# Designing a minibinder against tRNA(adenine(34)) deaminase

The target is tRNA(adenine(34)) deaminase, an enzyme that converts adenosine to inosine at the tRNA wobble position. The site spans helices, a strand and nearby loop residues, mixing charged and hydrophobic side chains.

Target sequence: MKPERVFMEAAIEEARISAEQGDYAIGAVVVLNGEIIAKSGTLAQIRKNPVLHAEVAVIQNATKKLNSQYLEGCILYTTHEPCPMCAAAAVWARMKGIVFGVRNGDMKAHAAKSENPKYSWRLIDVSCREVLEKGKPALELAEGFMREECLRLFSLSR

Starting 94-residue binder: RPETREELIKRVEAFLKRNRRLAERYARTGSKVDLDQFVDETVDDIKVVKQNNKDNPENVALAIALFSTGLAEILKIVGPVSPETRARFRSALS

This is the structural model for those sequences.
Amino acid sequence: MKPERVFMEAAIEEARISAEQGDYAIGAVVVLNGEIIAKSGTLAQIRKNPVLHAEVAVIQNATKKLNSQYLEGCILYTTHEPCPMCAAAAVWARMKGIVFGVRNGDMKAHAAKSENPKYSWRLIDVSCREVLEKGKPALELAEGFMREECLRLFSLSR
Amino acid sequence: RPETREELIKRVEAFLKRNRRLAERYARTGSKVDLDQFVDETVDDIKVVKQNNKDNPENVALAIALFSTGLAEILKIVGPVSPETRARFRSALS
Repeated sequence: MKPERVFMEAAIEEARISAEQGDYAIGAVVVLNGEIIAKSGTLAQIRKNPVLHAEVAVIQNATKKLNSQYLEGCILYTTHEPCPMCAAAAVWARMKGIVFGVRNGDMKAHAAKSENPKYSWRLIDVSCREVLEKGKPALELAEGFMREECLRLFSLSR
Repeated sequence: RPETREELIKRVEAFLKRNRRLAERYARTGSKVDLDQFVDETVDDIKVVKQNNKDNPENVALAIALFSTGLAEILKIVGPVSPETRARFRSALS
């Protein structure tokens, strides 16, 4: 799998839109055959739904677009390392791969410095790689793609 | 605990701001994926607000009125939509 910047740039745009609405600046897109077929940012706060991370939301949009419970051949681009829930969702969707920017370590460092109690950066400290290694099918994984650009999204999250 | 009237208005306004932002992007791109995102998210937003307020009919009625008015303005940006899309909006707003 060779990650492409244009897809991560689209995920970053989704992150910015979510931040404008007061949610976390995290965004994702689903790519099939070199085309974006679905986009989403985080919707958890505005929809009062704790599982509507950008990754879960975009997987739901993609399954609707394809009229299929499976996203075979699809690659998930997301600005931040997927939590165990989101990585597992990609496994259940039988996706081809995941590309992410910001790592769990970066999020932990940000959470330790954050003074905004309204937007606590919690994480479940299980890596995306660990989850994917336990699942079938085997998904391809590209870590840290455009990490510096994705790190700048922390300045938008409250 | 139940949303107050003021909290509901603020939340619907936040949804409409996002819905408009997605509509404006579609107007620039003409992209099917951008149209689909706008339609799907807007329909879902209406349904979520109605569900969150299902035990408060006055809040549901207010939400429908606010979304109906806001969506009418946003659809001027989007232009004509399919009969299927119109039916989805009508169903969500009913």

The binder's first helix faces target Glu13 to Gln21 and Ile46 to Lys48. Its second helix faces the target's Ile36 to Lys39 strand, Arg47, Lys64 and Lys65. Every structure and binding effect here is computed, with nothing measured. Each candidate edits the current lead, initially the starting binder.

## 1. Arg11→Asn, Phe15→Tyr and Ser31→Asp

Compared with the current lead, the binder carrying these edits shows a predicted gain in affinity, and it becomes the lead.

In the first helix, Arg11 hydrogen-bonds to the target's Ile46 backbone but puts positive charge beside target Lys48. Asn11 hydrogen-bonds to that lysine instead. Tyr15 keeps the phenylalanine's packing against target Ile46 and Arg47 and takes over the backbone bond. Loop position 31 makes no lasting contact either way, and binder Glu3 loses its salt bridge to Lys48. Relieving repulsion may help, but the edits aren't tested separately.

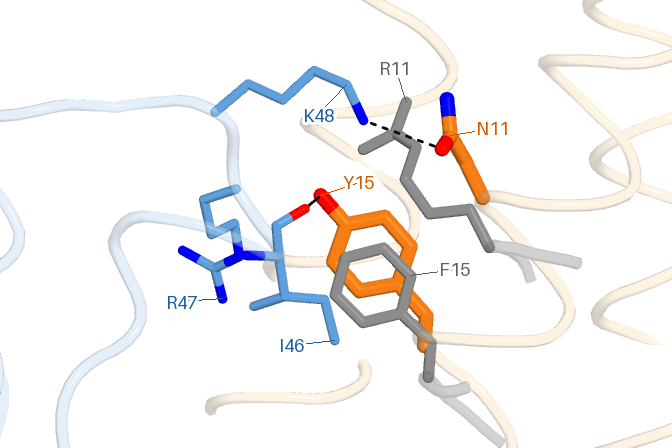
Phe15→Tyr and Arg11→Asn beside target Ile46, Arg47 and Lys48, with old side chains gray, new ones orange and target residues blue. Only one of the repeated predictions is pictured each time, with dashes for its possible hydrogen bonds; the discussion ignores those that don't recur across predictions.

## 2. Tyr15→Leu

So here's the deal with Tyr15→Leu: it is predicted to bind about the same, and the lead stays.

Leucine still rests against target Ile46 but gives up the backbone hydrogen bond and the Arg47 contact. Binder Val48 also leaves Arg47, while the Glu3 salt bridge returns. Hydrophobic contact with Ile46 may be enough here.

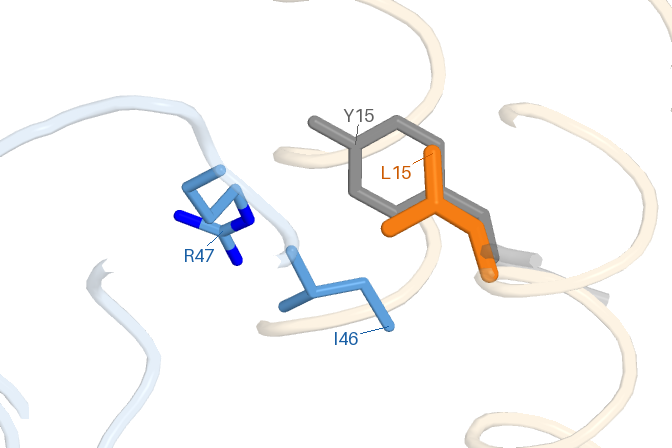
Tyr15→Leu near target Ile46 and Arg47.

## 3. Leu22→Val

With Leu22→Val in place, the binder is expected to bind far more loosely, so Leu22 stays.

This first-helix leucine only grazes target Ile17, and valine loses that touch. Target Glu13 trades salt bridges with binder Arg25 and Arg28 for one with Arg21, and binder Gln37 loses its bond to the target's Lys39 backbone. A shorter, β-branched residue may disturb how the helix presents its neighbors.

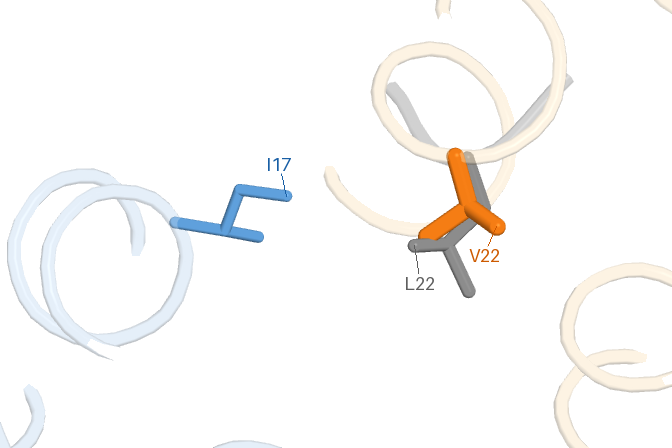
Leu22→Val near target Ile17.

## 4. Arg25→His

Against the current lead, Arg25→His shows a large predicted loss of affinity and is dropped.

From the first helix, Arg25 forms salt bridges with target Glu13 and Glu14, despite having target Lys39 nearby. The variant has no reliable binding pose. Histidine is shorter and mostly neutral, so it probably cannot serve this acidic pair.

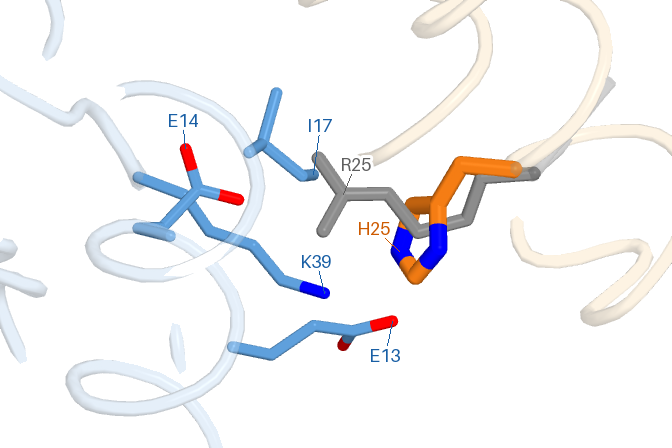
Arg25→His laid onto the earlier design's pose, with target Glu13, Glu14, Ile17 and Lys39.

## 5. Asp44→Leu

The story with Asp44→Leu is that predicted binding is about the same, so Asp44 remains.

This second-helix position swaps a salt bridge with target Lys64 for packing against target Arg47, which binder Val48 stops touching. Binder Lys17 gains a hydrogen bond to the target's Glu20 backbone. The Lys64 bridge looks replaceable.

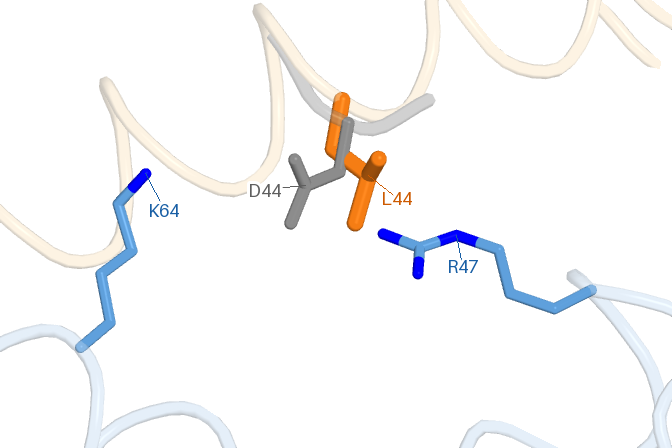
Asp44→Leu with target Arg47 and Lys64.

## 6. Val48→Leu

Once Val48→Leu is made, the binder is predicted to bind more tightly, and this candidate takes the lead.

Both residues lie against target Arg47 from the second helix, so the contact partner alone doesn't explain the gain. Leucine reaches farther and favors helices more than valine, and it may cover the arginine's hydrocarbon stem better.

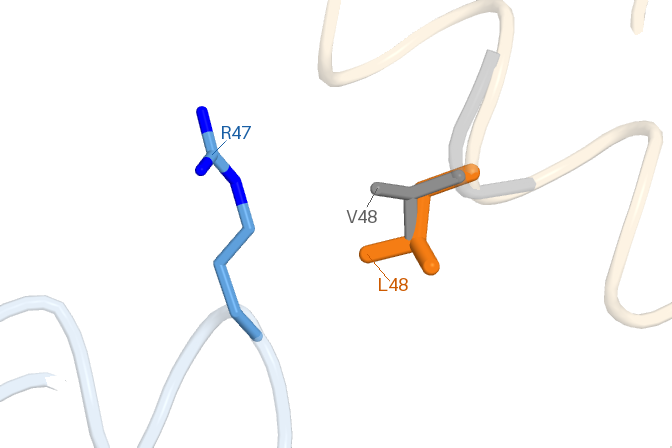
Val48→Leu beside target Arg47.

## 7. Ala14→Ser and Arg18→Asn

Relative to the current lead, this pair brings a large computed drop in affinity, and neither edit is kept.

In the lead's first helix, Ala14 sits against target Ile46, and Arg18 stretches across target Gln21, Leu43 and Ile46. The variant cannot be placed with confidence. Small polar residues plausibly cover this largely hydrophobic patch poorly, though either edit could be responsible.

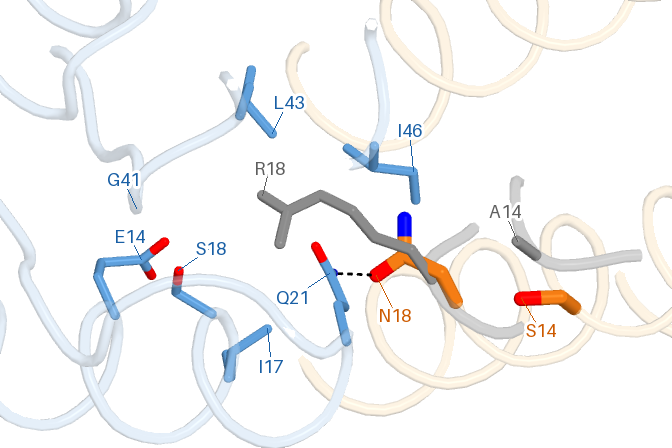
Arg18→Asn and Ala14→Ser with target Ile17, Gln21, Leu43 and Ile46.

## 8. Lys32→Arg and Asp36→Tyr

Here's how this pair fares: it is predicted to bind worse, and the lead is unchanged.

Both positions are in the second helix, near target Lys65. Arg32 no longer crowds that lysine with a like charge, while Tyr36 replaces the aspartate's salt bridge with packing. Losing the bridge is a plausible cost, but it isn't isolated.

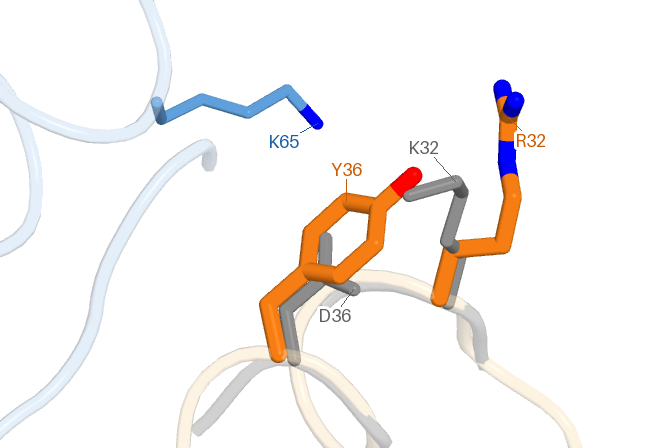
Asp36→Tyr and Lys32→Arg near target Lys65.

## 9. Arg21→Tyr and Asp44→Arg

With these edits made, the binder is expected to bind far more weakly, so both are discarded.

First-helix Arg21 lies against target Ile17 and pairs with target Glu20, while Asp44 pairs with target Lys64. The edits remove both charge pairings, and no dependable pose emerges. Since leucine is tolerated at 44, the trouble may be losing Arg21, adding positive charge near target Lys64 and Arg47, or both.

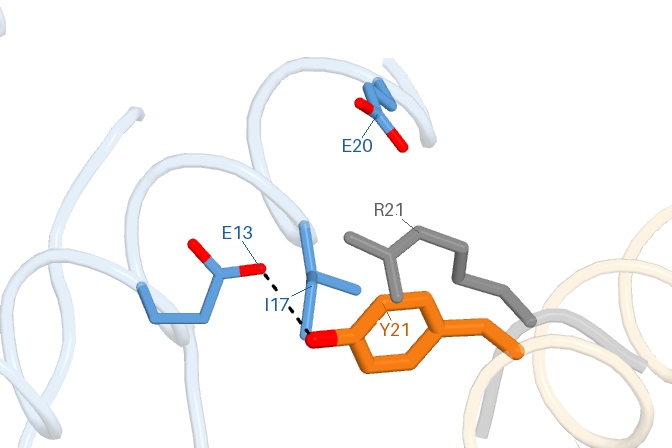
Arg21→Tyr with target Glu13, Ile17 and Glu20.

## 10. Arg25→Val

Next to the current lead, Arg25→Val shows a large loss of predicted affinity and is set aside.

As with histidine, the pose is too uncertain to read contacts from. Valine has neither the reach nor the charge to pair with target Glu13 and Glu14, which suggests that those salt bridges anchor the binder.

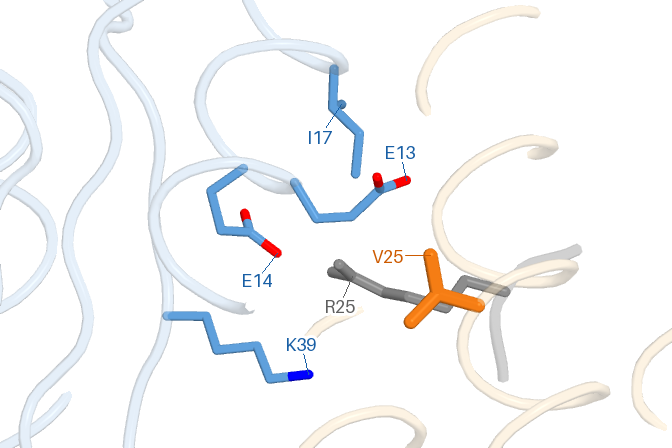
Arg25→Val with target Glu13, Glu14, Ile17 and Lys39.

## 11. Asn11→Trp and Tyr15→Leu

The deal with this pair is that it is predicted to bind better, making it the new lead.

Trp11 trades the asparagine's hydrogen bond to target Lys48 for packing against it, and takes over the Ile46 backbone bond from Tyr15. Leu15 keeps the hydrophobic contact with target Ile46. Binder Glu3 regains its bridge to Lys48, and Val33 adds contact with target Ile36.

Tyr15→Leu alone is neutral in an earlier lead, which points to tryptophan, perhaps helped by the smaller neighbor. Its indole offers a broad surface and a hydrogen-bond donor without positive charge.

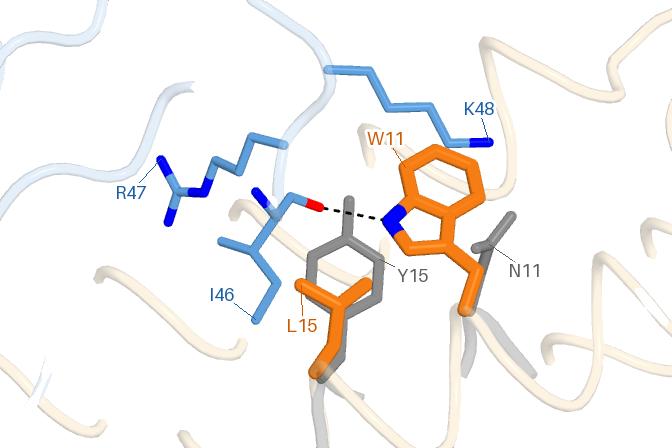
Asn11→Trp and Tyr15→Leu with target Ile46, Arg47 and Lys48.

## 12. Lys17→Leu and Arg25→Leu

Once these edits are in, the binder is predicted to bind much more loosely, and the lead stands.

First-helix Lys17 only brushes target Glu20, whereas Arg25 holds target Glu13 and Glu14. No trustworthy pose results. Losing Arg25 is the likelier cause, given the single edits there, though Leu17 may contribute.

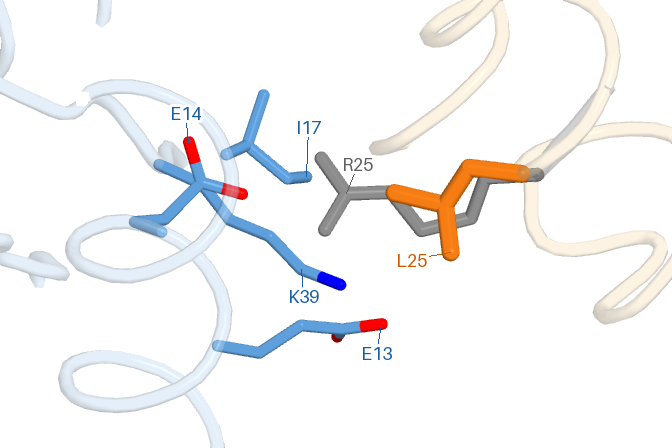
Arg25→Leu laid onto the earlier design's pose, with target Glu13, Glu14, Ile17 and Lys39.

## 13. Leu15→Met, Leu22→Ile and Val33→Tyr

Compared with the current lead, this combination shows a large predicted loss of affinity and is not carried forward.

Met15 still meets target Ile46, but Ile22 loses the light touch on target Ile17. In the second helix, Val33 lies along the target strand from Ile36 to Lys39. Tyrosine gains a Lys39 backbone hydrogen bond but leaves Ile36. Binder Asp36 and Gln37 lose their links to target Lys65 and Glu14, respectively.

The bulky ring may displace the helix. Ile22, β-branched like the earlier valine, is also suspect.

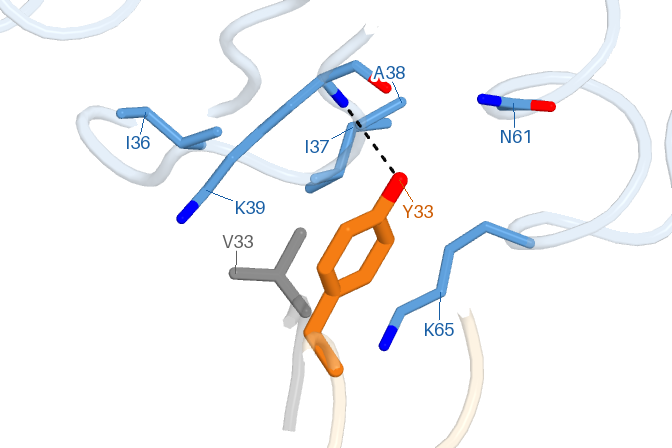
Val33→Tyr with target Ile36, Ile37, Ala38, Lys39 and Lys65.

## 14. Trp11→Glu, Arg18→Tyr and Leu48→Tyr

So here's the deal with this trio: modelled binding is far worse, and the lead stays.

Glu11 hardly reaches target Lys48 despite its opposite charge, and the Ile46 backbone bond disappears. Tyr18 keeps the arginine's packing partners, while Tyr48 only skims target Arg47. Binder Ala14, Arg21 and Val33 also lose packing. New contacts, including a salt bridge from binder Glu41 to Arg47, apparently don't compensate, though no single edit can be blamed.

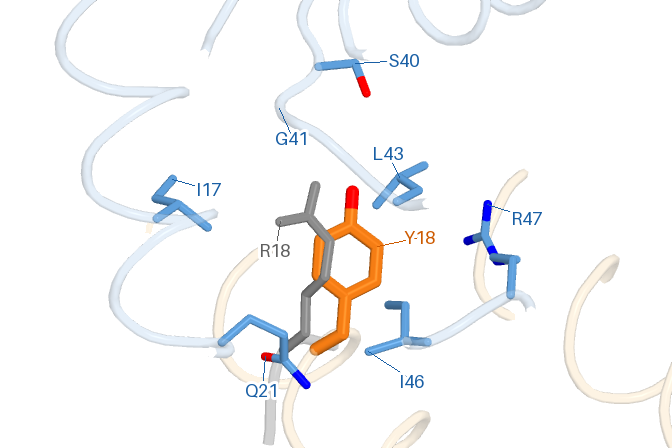
Arg18→Tyr with target Gln21, Leu43, Ile46 and Arg47.

## 15. Arg18→Lys

With Arg18→Lys in place, the binder is expected to bind more loosely, so Arg18 is retained.

Lysine still lies across target Gln21, Leu43 and Ile46, but its charge ends up near target Arg47. Binder Val33 also loses target Ile36. Arginine's flat, delocalized tip may fit this patch with less repulsion.

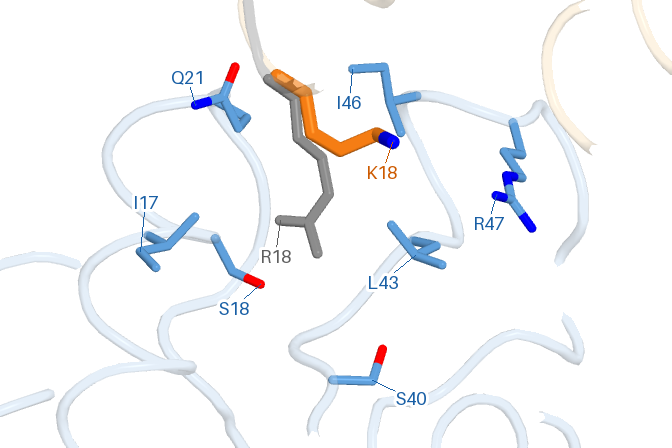
Arg18→Lys with target Gln21, Leu43, Ile46 and Arg47.

## 16. Leu48→Glu

Against the current lead, Leu48→Glu shows a predicted loss of affinity and is dropped.

Glutamate makes only glancing contact with target Arg47 and forms no salt bridge. Binder Glu41 gains packing on target Leu43. Position 48 seems to need a snug hydrophobic fit more than an opposite charge, perhaps because binder Asp45 already pairs with Arg47.

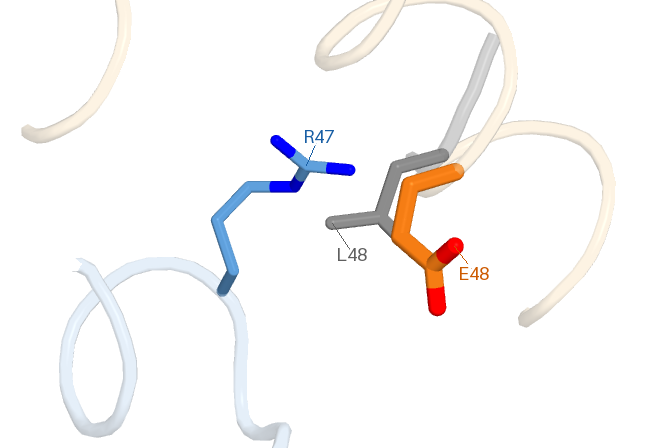
Leu48→Glu beside target Arg47.

## 17. Ala14→Asn, Arg25→Lys and Asp34→Glu

The story with this set is that it is predicted to bind far worse, leaving the lead unchanged.

The edits alter Ala14's packing on target Ile46, Arg25's bridges to target Glu13 and Glu14, and second-helix Asp34's bridge to target Lys39. No reliable pose is found even though both charges are preserved. Side-chain geometry may matter, but the polar Asn14 could equally be responsible.

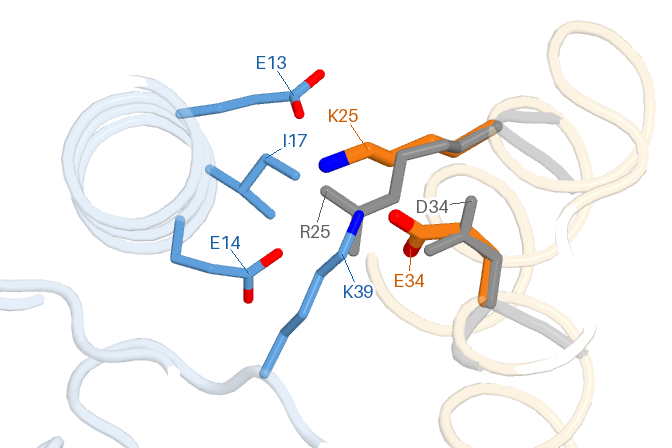
Arg25→Lys and Asp34→Glu laid onto the earlier design's pose, with target Glu13, Glu14, Ile17 and Lys39.

## What this target wants from a binder

The best design is candidate 11, carrying Arg11→Trp, Phe15→Leu, Ser31→Asp and Val48→Leu relative to the start. It is predicted to bind far better than the starting binder, with a confidently modelled interface.

Final sequence: RPETREELIKWVEALLKRNRRLAERYARTGDKVDLDQFVDETVDDIKLVKQNNKDNPENVALAIALFSTGLAEILKIVGPVSPETRARFRSALS

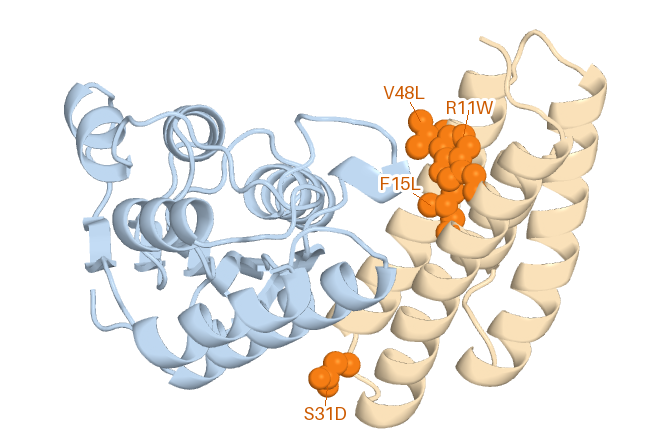
The final complex, with the target pale blue, the binder pale orange and side chains that differ from the start as orange spheres.

Around target Ile46, Arg47 and Lys48, the predictions favor hydrophobic coverage: binder Trp11, which also donates a backbone hydrogen bond, Leu15 and Leu48. They favor Arg18 across target Gln21, Leu43 and Ile46, Arg25 at target Glu13 and Glu14, and Leu22 despite its minimal contact. Every candidate replacing Arg25 loses a reliable pose.

Evidence from combined edits more tentatively favors keeping binder Ala14 and Val33 small and hydrophobic, and preserving the salt bridges from Arg21, Asp34 and Asp36 to target Glu20, Lys39 and Lys65, respectively. Position 44 accepts aspartate or leucine.

The predictions argue against β-branched residues at 22, lysine at 18, and giving up hydrophobic packing at 48 just to place an acid near a positive target residue.